The target is a putative quinol monooxygenase from Microbacteriaceae.

Target sequence: MPTEIITLTVQPGRRAEFLQKVAETGPAYLAQPGVQSARFFTQIDDDDSVLGVIDWASKADLEAAVASPAGQSFLGAIGPLLAGAPAMRLGEAVPA

Starting minibinder: SEDEDEETEEERRLRRRLVRLLRRIVRILREIIRRFDDDELERMLRQLEAAIDEFAGERERYKQIYYSTIAKSQLRDIIRKLIRKIRR

Structure prediction before any mutation:
């Protein structure tokens, strides 16, 4: 089960607007098949950054969700508010 | 497991064509935007260029989709803003 870790750098002063777009379009994207859990965070020591952690059932589900109408709507809504390309990583959990 | 599907030659060719088209569009937009002396439009264009560059260099399919979708949305906003400025 891959975990997607995302850092989204937002244009200065636009984080509240960014979060509103996430609230409007994110639920449909995060309801796509294979989303096991999802959490977004405002970064404490960087006013322009939002962090995301999404657990997927499979990498194929992630790819399908991103390509879906809901995923395209979400990315299309937030894209104009970004200051740079998202930093995205996939990992597998290490049993603790 | 299936961590990454390889691009077919046709998919690679199409991606390269899209990148070339997007870069041509950026060059045209840069010339148009210079006439308006608008700092926001110039910033939006630089952001679009960055997204295109990430798309062009990315091997992971899900990231390619992320970057191309972001680039498309940024391009749409630039065009909308330009249309509004031209109509004035």
């Amino acid at each position: 089960m891959p975990t997607e870790i995302i850092t989204l750098t937002v244009q200065p002063g636009r984080r509240a607007e960014f979060l509103q777009k996430v609230a409007e379009t994110g639920p449909a994207y995060l309801a796509q098949p294979g989303v096991q859990s999802a959490r977004f965070f405002t970064q404490i020591d960087d006013d322009d950054s939002v962090l995301g952690v999404i657990d997927w059932a499979s990498k194929a589900d992630l790819e399908a969700a991103v390509a879906s109408p809901a995923g395209q709507s979400f990315l299309g809504a937030i894209g104009p508010l970004l200051a740079g390309a998202p930093a995205m990583r996939l990992g597998e959990a290490v049993p603790a | 497991s299936e961590d990454e599907d390889e691009e077919t030659e046709e998919e690679r060719r199409l991606r390269r064509r899209l990148v070339r088209l997007l870069r041509r569009i950026v060059r045209i937009l840069r010339e148009i935007i210079r006439r308006f002396d608008d700092d926001e439009l110039e910033r939006m264009l630089r952001q679009l260029e960055a997204a295109i560059d990430e798309f062009a260099g990315e091997r992971e399919r899900y990231k390619q989709i992320y970057y191309s979708t972001i680039a498309k949305s940024q391009l749409r906003d630039i065009i909308r803003k330009l249309i509004r400025k031209i109509r004035r």

All structures and binding outcomes here are computed predictions, with no experimental measurements behind them.

## E2→P, D3→W and K63→Y

What happens when the binder takes E2→P, D3→W and K63→Y together? Its loop residues E2 and D3 have no lasting contact with the target, while K63, in helix 3, rests against target M88 and hydrogen-bonds to its backbone.

The candidate ranks far lower than the starting design, which remains the parent sequence, the one that further edits build on. No reliable bound arrangement emerges. Tyrosine may fit poorly beside M88, but its effect cannot be separated from the loop edits.

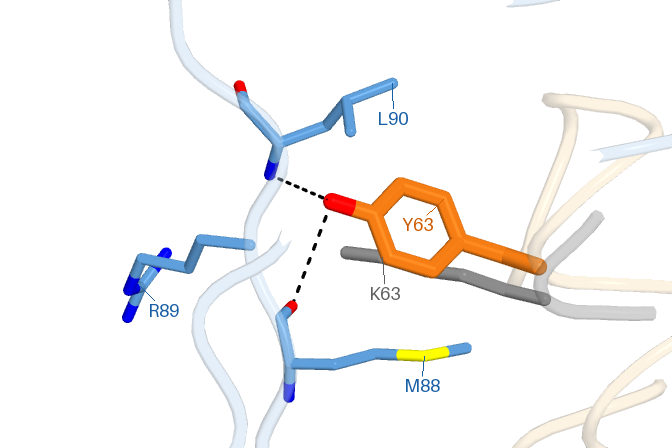
Binder K63→Y near target M88, R89 and L90, with the old side chain in gray, the new one in orange and target residues in blue. In every panel, a dashed line is a polar contact in that particular model; the text counts only contacts that most of the models share.

## D3→E, A56→G and K63→R

How does the binder respond to D3→E, A56→G and K63→R? Of the original residues, only K63 steadily touches the target, at M88.

Predicted binding is reduced, and the edits are dropped. Arginine keeps the M88 contacts, but binder Y66 loses its hydrogen bonds to target E4 and Y29. Glycine could also destabilize helix 2, so the cause is uncertain.

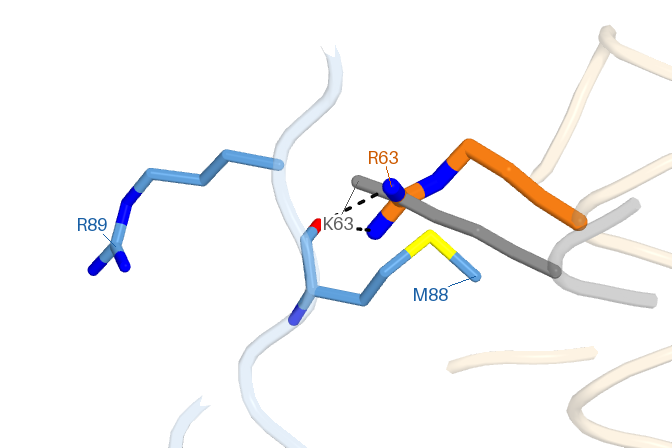
Binder K63→R beside target M88 and R89.

## I65→F

What does I65→F do in helix 3, where the binder's isoleucine lies against target V66 and A67?

It makes a much poorer predicted binder, so isoleucine stays. Phenylalanine touches the same residues, and the contacts do not explain the drop.

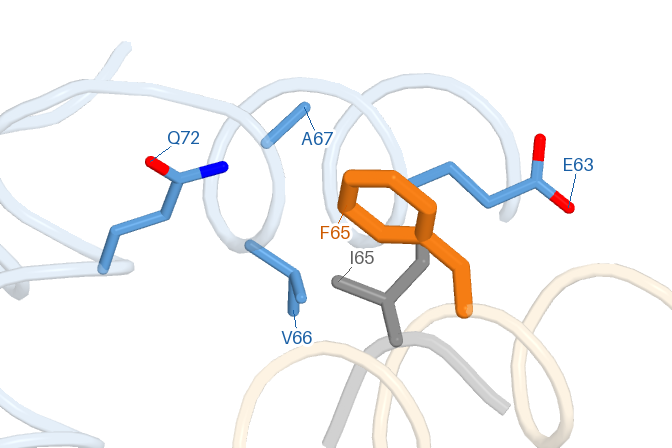
Binder I65→F with target E63, V66, A67 and Q72.

## E4→K

Does reversing a charge with E4→K matter? The binder's E4 sits in the N-terminal loop and has no regular partner on the target.

Predicted binding is essentially unchanged, and the parent sequence stands. Lysine finds no partner either, which probably explains the indifference.

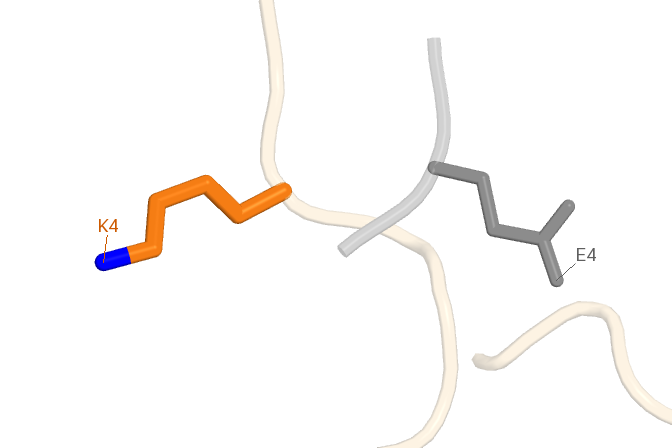
Binder E4→K, with the old binder laid onto the new pose and no target residue close enough to draw.

## Y62→L and S73→N

What comes of pairing Y62→L with S73→N in helix 3? Binder Y62 nestles among target L62, E63, M88 and L90, and binder S73 meets target G76 and P80.

The candidate underperforms badly in silico and is set aside. It cannot be placed on the target with confidence. Leucine may be too small to replace the aromatic ring, although the asparagine could contribute too.

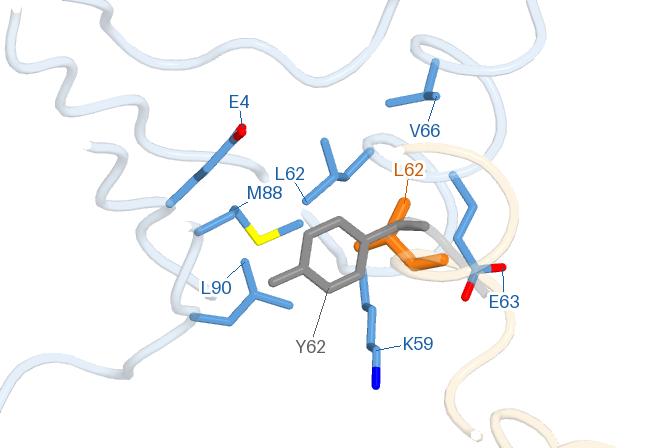
Binder Y62→L among target L62, E63, M88 and L90.

## E2→F, Q47→L and Y66→F

How do the hydrophobic edits E2→F, Q47→L and Y66→F fare? Binder E2 makes no steady contact. Q47, in helix 2, touches target Q11 and A83 and hydrogen-bonds to Q11 and the L82 backbone. Binder Y66 lies against target V66, L75 and M88 and hydrogen-bonds to target E4 and Y29.

Predicted affinity decreases, so none is kept. The leucine touches target L82, A83 and G84, and binder F66 touches target I6, L75, P86 and M88. Neither side chain can form the old hydrogen bonds, a plausible cost that cannot be assigned to one edit.

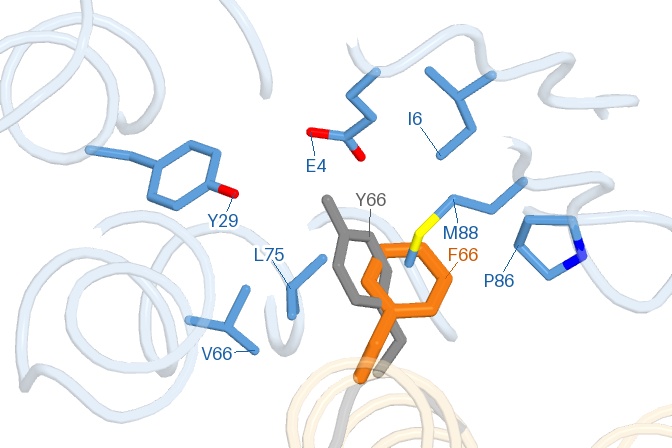
Binder Y66→F with target E4, I6, Y29, L75 and M88.

## Y62→K

What if Y62→K alone puts a lysine where the binder's ring meets target L62, E63, M88 and L90?

This candidate ranks far lower, and the tyrosine is retained. No convincing complex is predicted. Although target E63 offers an opposite charge, a thin, flexible lysine probably cannot cover the surrounding hydrophobic side chains as a ring does.

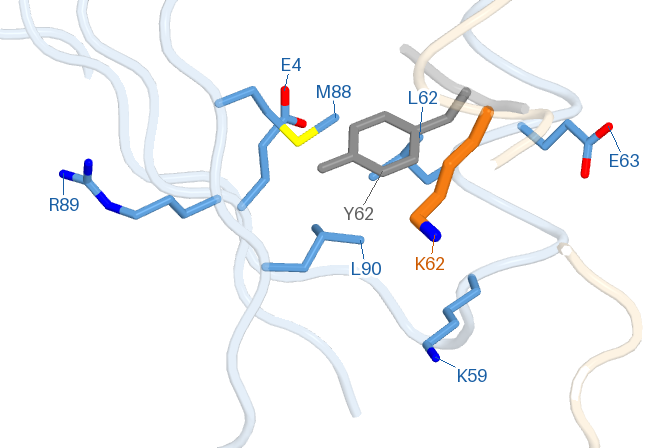
Binder Y62→K near target K59, L62, E63, M88 and L90.

## A51→V

What is the effect of A51→V, at a helix 2 alanine with no consistent target contact?

Predicted affinity increases, and this candidate becomes the parent sequence. Valine reaches target A85, suggesting that its extra methyl groups fill a small gap. Elsewhere, binder D5 and Y62 pick up contacts with target K59, including a salt bridge from D5, while binder Y66 loses its hydrogen bond to target Y29. That bond therefore seems dispensable.

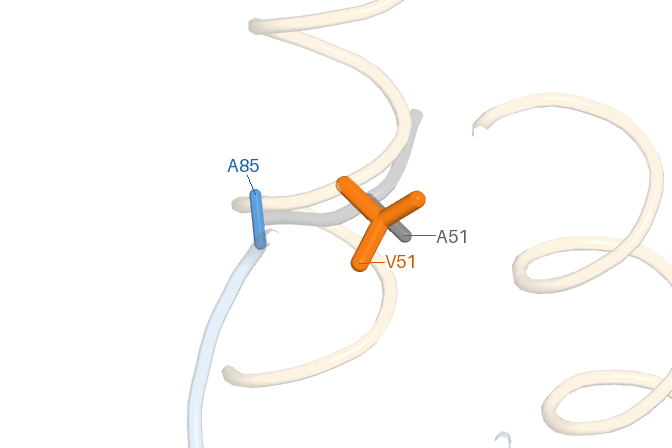
Binder A51→V next to target A85.

## Y62→Q

How does a neutral, polar side chain do with Y62→Q? In the parent sequence, this tyrosine touches target K59, L62, E63 and L90.

Predicted binding is sharply reduced, and the edit is discarded. As with lysine, there is no dependable pose. Since glutamine is uncharged, losing the ring looks like the common problem.

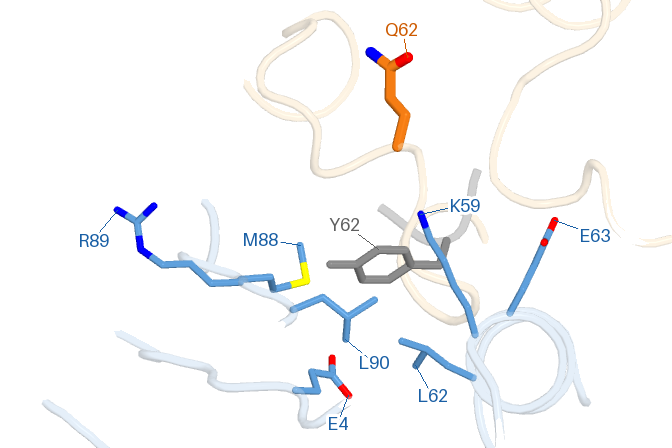
Binder Y62→Q, laid onto the earlier design's pose, with target K59, L62, E63 and L90.

## E54→D and I65→V

What follows when E54→D and I65→V each remove a carbon? Binder E54, in helix 2, leans on target A85, and binder I65 spans target V66 and A67.

The result is a far poorer predicted binder, leaving the parent sequence in place. Aspartate still reaches A85, but the new valine touches only V66. Binder V51 also loses target A85, and binder E60 loses its salt bridge to target K59. The shorter side chains may loosen the fit, though neither is tested alone.

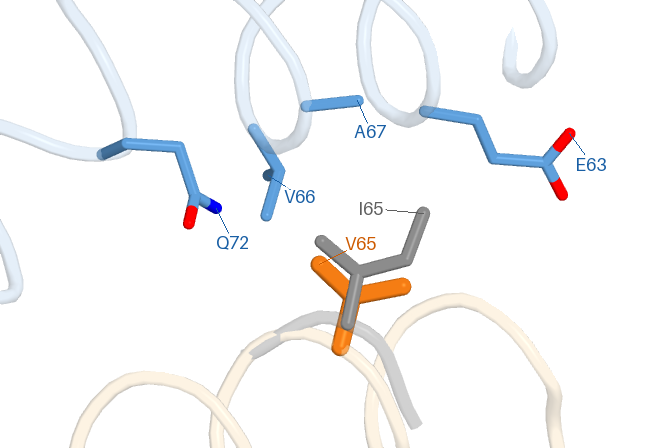
Binder I65→V beside target E63, V66, A67 and Q72.

## Q47→N, I65→R and T69→I

Where do Q47→N, I65→R and T69→I leave the binder? Its Q47 hydrogen-bonds to target Q11 and touches A83, and its I65 covers target V66 and A67. Its T69, in helix 3, contacts target Q72 and L75, with a hydrogen bond to Q72.

The candidate ranks about level with the parent sequence and is not adopted. Asparagine keeps A83 and bonds to the target's L82 backbone instead of Q11. Arginine and isoleucine keep their predecessors' neighbours, minus the Q72 hydrogen bond. Arginine's long aliphatic stem may stand in for isoleucine at position 65.

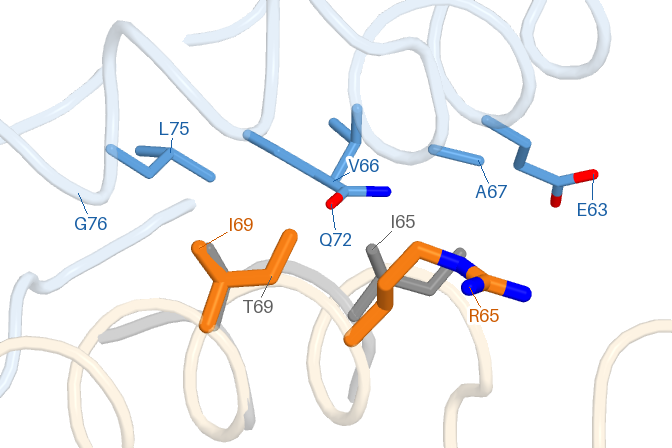
Binder T69→I and I65→R with target V66, A67, Q72 and L75.

## Y67→Q, I70→Y and D77→N

What do Y67→Q, I70→Y and D77→N do along helix 3? Binder Y67 rests on target P86 and M88, I70 on target G79, L82 and P86, and D77 on target P80.

Predicted affinity decreases steeply, and all are rejected. Glutamine makes no lasting contact, the new tyrosine meets target L82, A85 and P86, and asparagine bonds to the target's G76 backbone. Binder Q47, E54 and K63 also lose interactions. Removing one ring and adding another nearby may disturb how the helices sit.

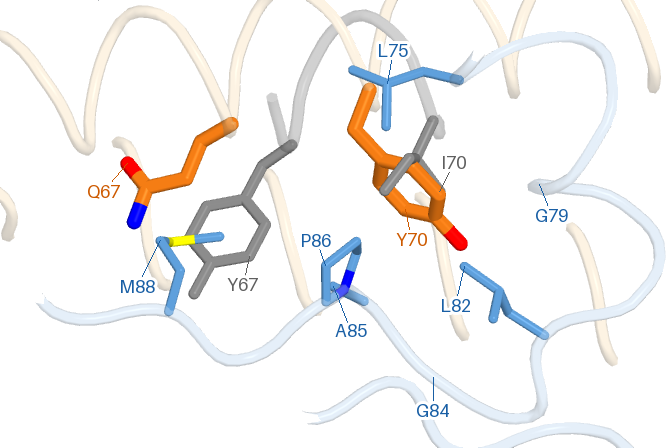
Binder I70→Y and Y67→Q near target G79, L82, A85, P86 and M88.

## Q47→L, Y66→L and T69→W

How does the combination of Q47→L, Y66→L and T69→W compare? Binder Q47 engages target Q11 and A83, Y66 covers target V66, L75 and M88, and T69 meets target Q72 and L75.

It underperforms in silico by a wide margin and goes no further. Binder L47 touches target L82 and G84, L66 keeps only target L75 and M88, and W69 lies over target V66, A67 and Q72. Binder I70 and S73 lose contacts farther along, so the redistributed bulk may shift helix 3.

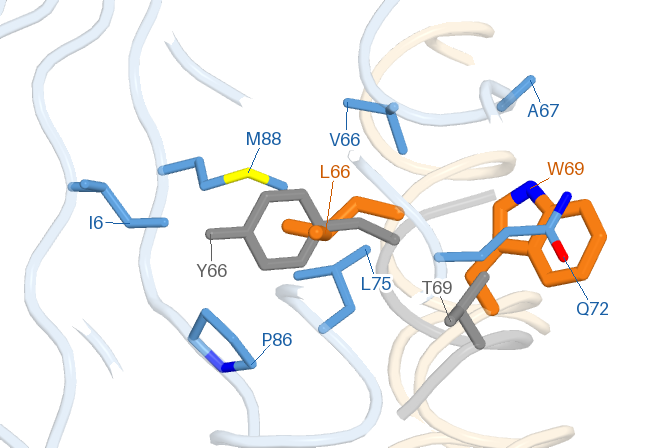
Binder Y66→L and T69→W with target V66, A67, Q72, L75 and M88.

## T69→I

What does T69→I do by itself? The binder's threonine sits against target Q72 and L75 and hydrogen-bonds to Q72.

Predicted binding is about the same, so the parent sequence keeps threonine. Isoleucine holds both neighbours and adds target V66. The extra hydrophobic contact may offset the missing hydrogen bond, or that bond may simply matter little.

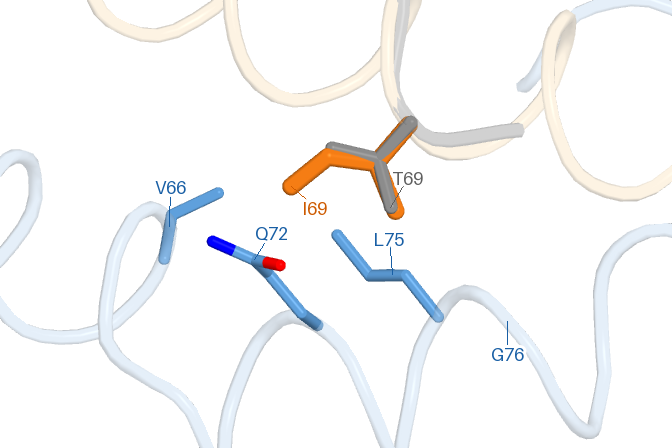
Binder T69→I among target V66, Q72, L75 and G76.

## R43→T

Does R43→T in helix 2 make a difference? This arginine hydrogen-bonds to target Q11 in the starting design but has no stable contact in the current parent sequence.

The ranking is effectively unchanged, and the edit is not taken up. Threonine also lacks a steady partner, so the position probably contributes little. The salt bridge from binder D5 to target K59 disappears without evident cost.

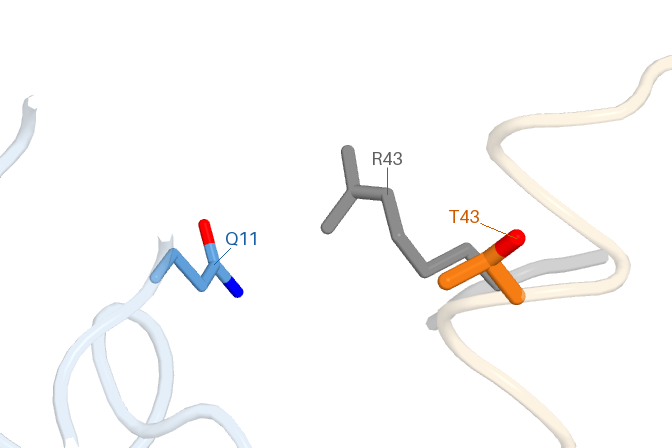
Binder R43→T near target Q11.

## Q47→N and Y62→W

What happens when Q47→N accompanies Y62→W? Binder Q47 contacts target Q11 and A83, while binder Y62 lies among target K59, L62, E63 and L90.

The candidate outperforms the parent sequence in silico, and both edits are carried forward. Asparagine touches A83 and bonds to the target's L82 backbone, and tryptophan spreads across target E4, L62, E63, M88 and L90. A broader ring plausibly covers this patch better, consistent with the setbacks involving leucine, lysine and glutamine. Still, tryptophan is not tested alone, so the gain belongs to the pair.

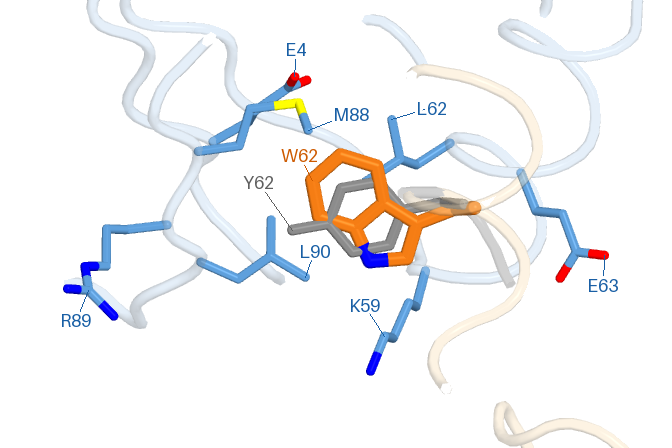
Binder Y62→W with target E4, L62, E63, M88 and L90.

## E4→D, D5→G and M44→K

How do the binder edits E4→D, D5→G and M44→K play out? Neither E4 nor M44, in helix 2, has a steady target contact. D5 forms a salt bridge with target K59 but also sits near the like charge of target E63.

Predicted binding is improved, and all three enter the parent sequence. Binder D4 and G5 only graze target K59 and E63, respectively. Binder K44 hydrogen-bonds to the target's P80 backbone despite the nearby positive charge of target R14, and binder R61 gains a salt bridge to E63. The new bonds or reduced repulsion near E63 could each be responsible.

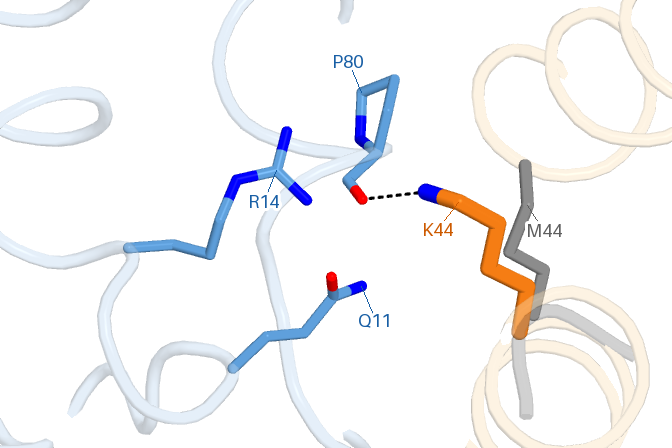
Binder M44→K near target Q11, R14 and P80.

## R61→P and Y67→S

What is the result of R61→P with Y67→S in helix 3? Binder R61 pairs with target E63, while binder Y67 lies on target P86 and M88 and hydrogen-bonds to the P86 backbone.

The candidate ranks much lower, and neither edit is kept. Both new residues lack steady contact with the target. Serine is probably too short to replace the ring, and proline removes a salt bridge while possibly distorting the helix.

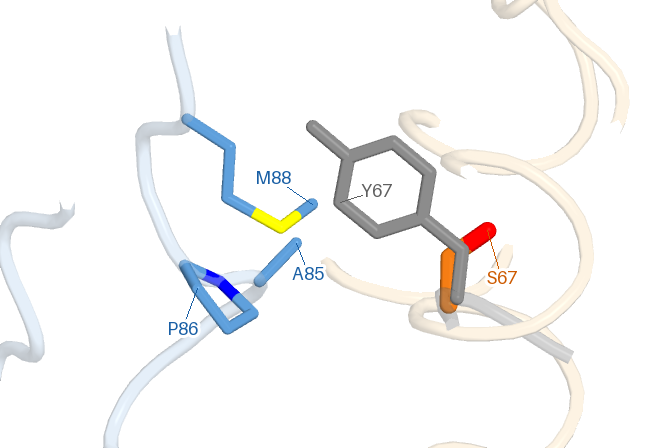
Binder Y67→S beside target A85, P86 and M88.

## E60→Q, I65→L and S73→N

How does the binder fare with E60→Q, I65→L and S73→N? Its loop residue E60 forms a salt bridge with target K59, I65 touches target V66 and A67, and S73 touches target G76 and P80.

This is a poorer predicted binder, so the parent sequence holds. Glutamine replaces the salt bridge with a hydrogen bond, while leucine and asparagine keep the same neighbours. Binder N47 also loses a bond to the target's G84 backbone. Weaker attraction to K59 is one possible cause, but the edits are not separated.

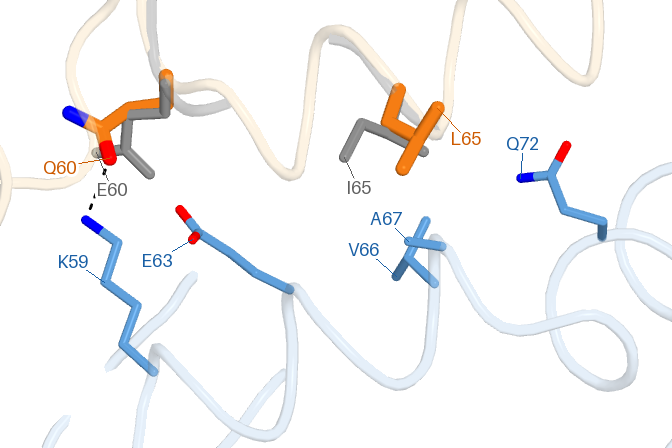
Binder I65→L and E60→Q with target K59, E63, V66 and A67.

## What the target wants from a binder

The best design overall carries E4→D, D5→G, M44→K, Q47→N, A51→V and Y62→W. It ranks far higher than the starting design, and its interface is predicted with confidence.

Final sequence: SEDDGEETEEERRLRRRLVRLLRRIVRILREIIRRFDDDELERKLRNLEAVIDEFAGERERWKQIYYSTIAKSQLRDIIRKLIRKIRR

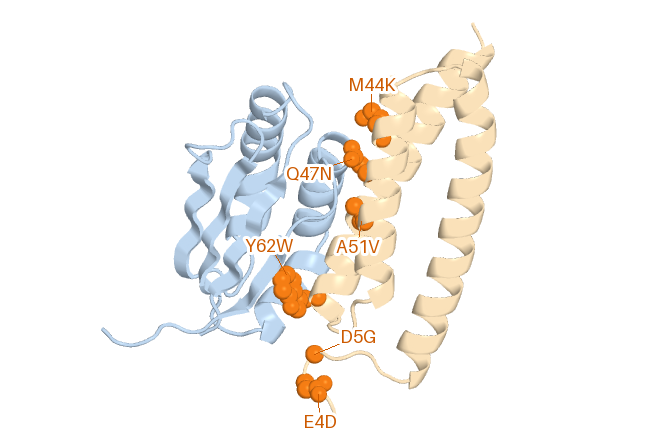
The whole final complex, with the target in pale blue, the binder in pale orange and side chains that differ from the start as orange spheres.

The predictions favor an aromatic face on binder helix 3. The clearest case is position 62, where tyrosine or tryptophan covers the patch around target L62, M88 and L90. Binder Y66, Y67 and I70 continue this surface across target L75, L82, P86 and M88, and binder K63 bonds to the M88 backbone. Every candidate that changes any of those four ranks lower, although always with other edits present. Isoleucine suits position 65, with arginine tolerated in one combination, and position 69 accepts threonine or isoleucine.

On helix 2, the predictions favor valine at position 51 against target A85, the only gain traced to a single edit. Binder K44 and N47, each adopted alongside other edits, donate hydrogen bonds to the target backbone between P80 and G84. Complementary charges also appear useful, with binder E60 facing target K59 and binder R61 facing target E63.

The predictions argue against non-aromatic residues at binder position 62 and phenylalanine at 65. More tentatively, they disfavor giving up the rings at 66 and 67, shortening 54 and 65 together, and removing the charges at 60 and 61.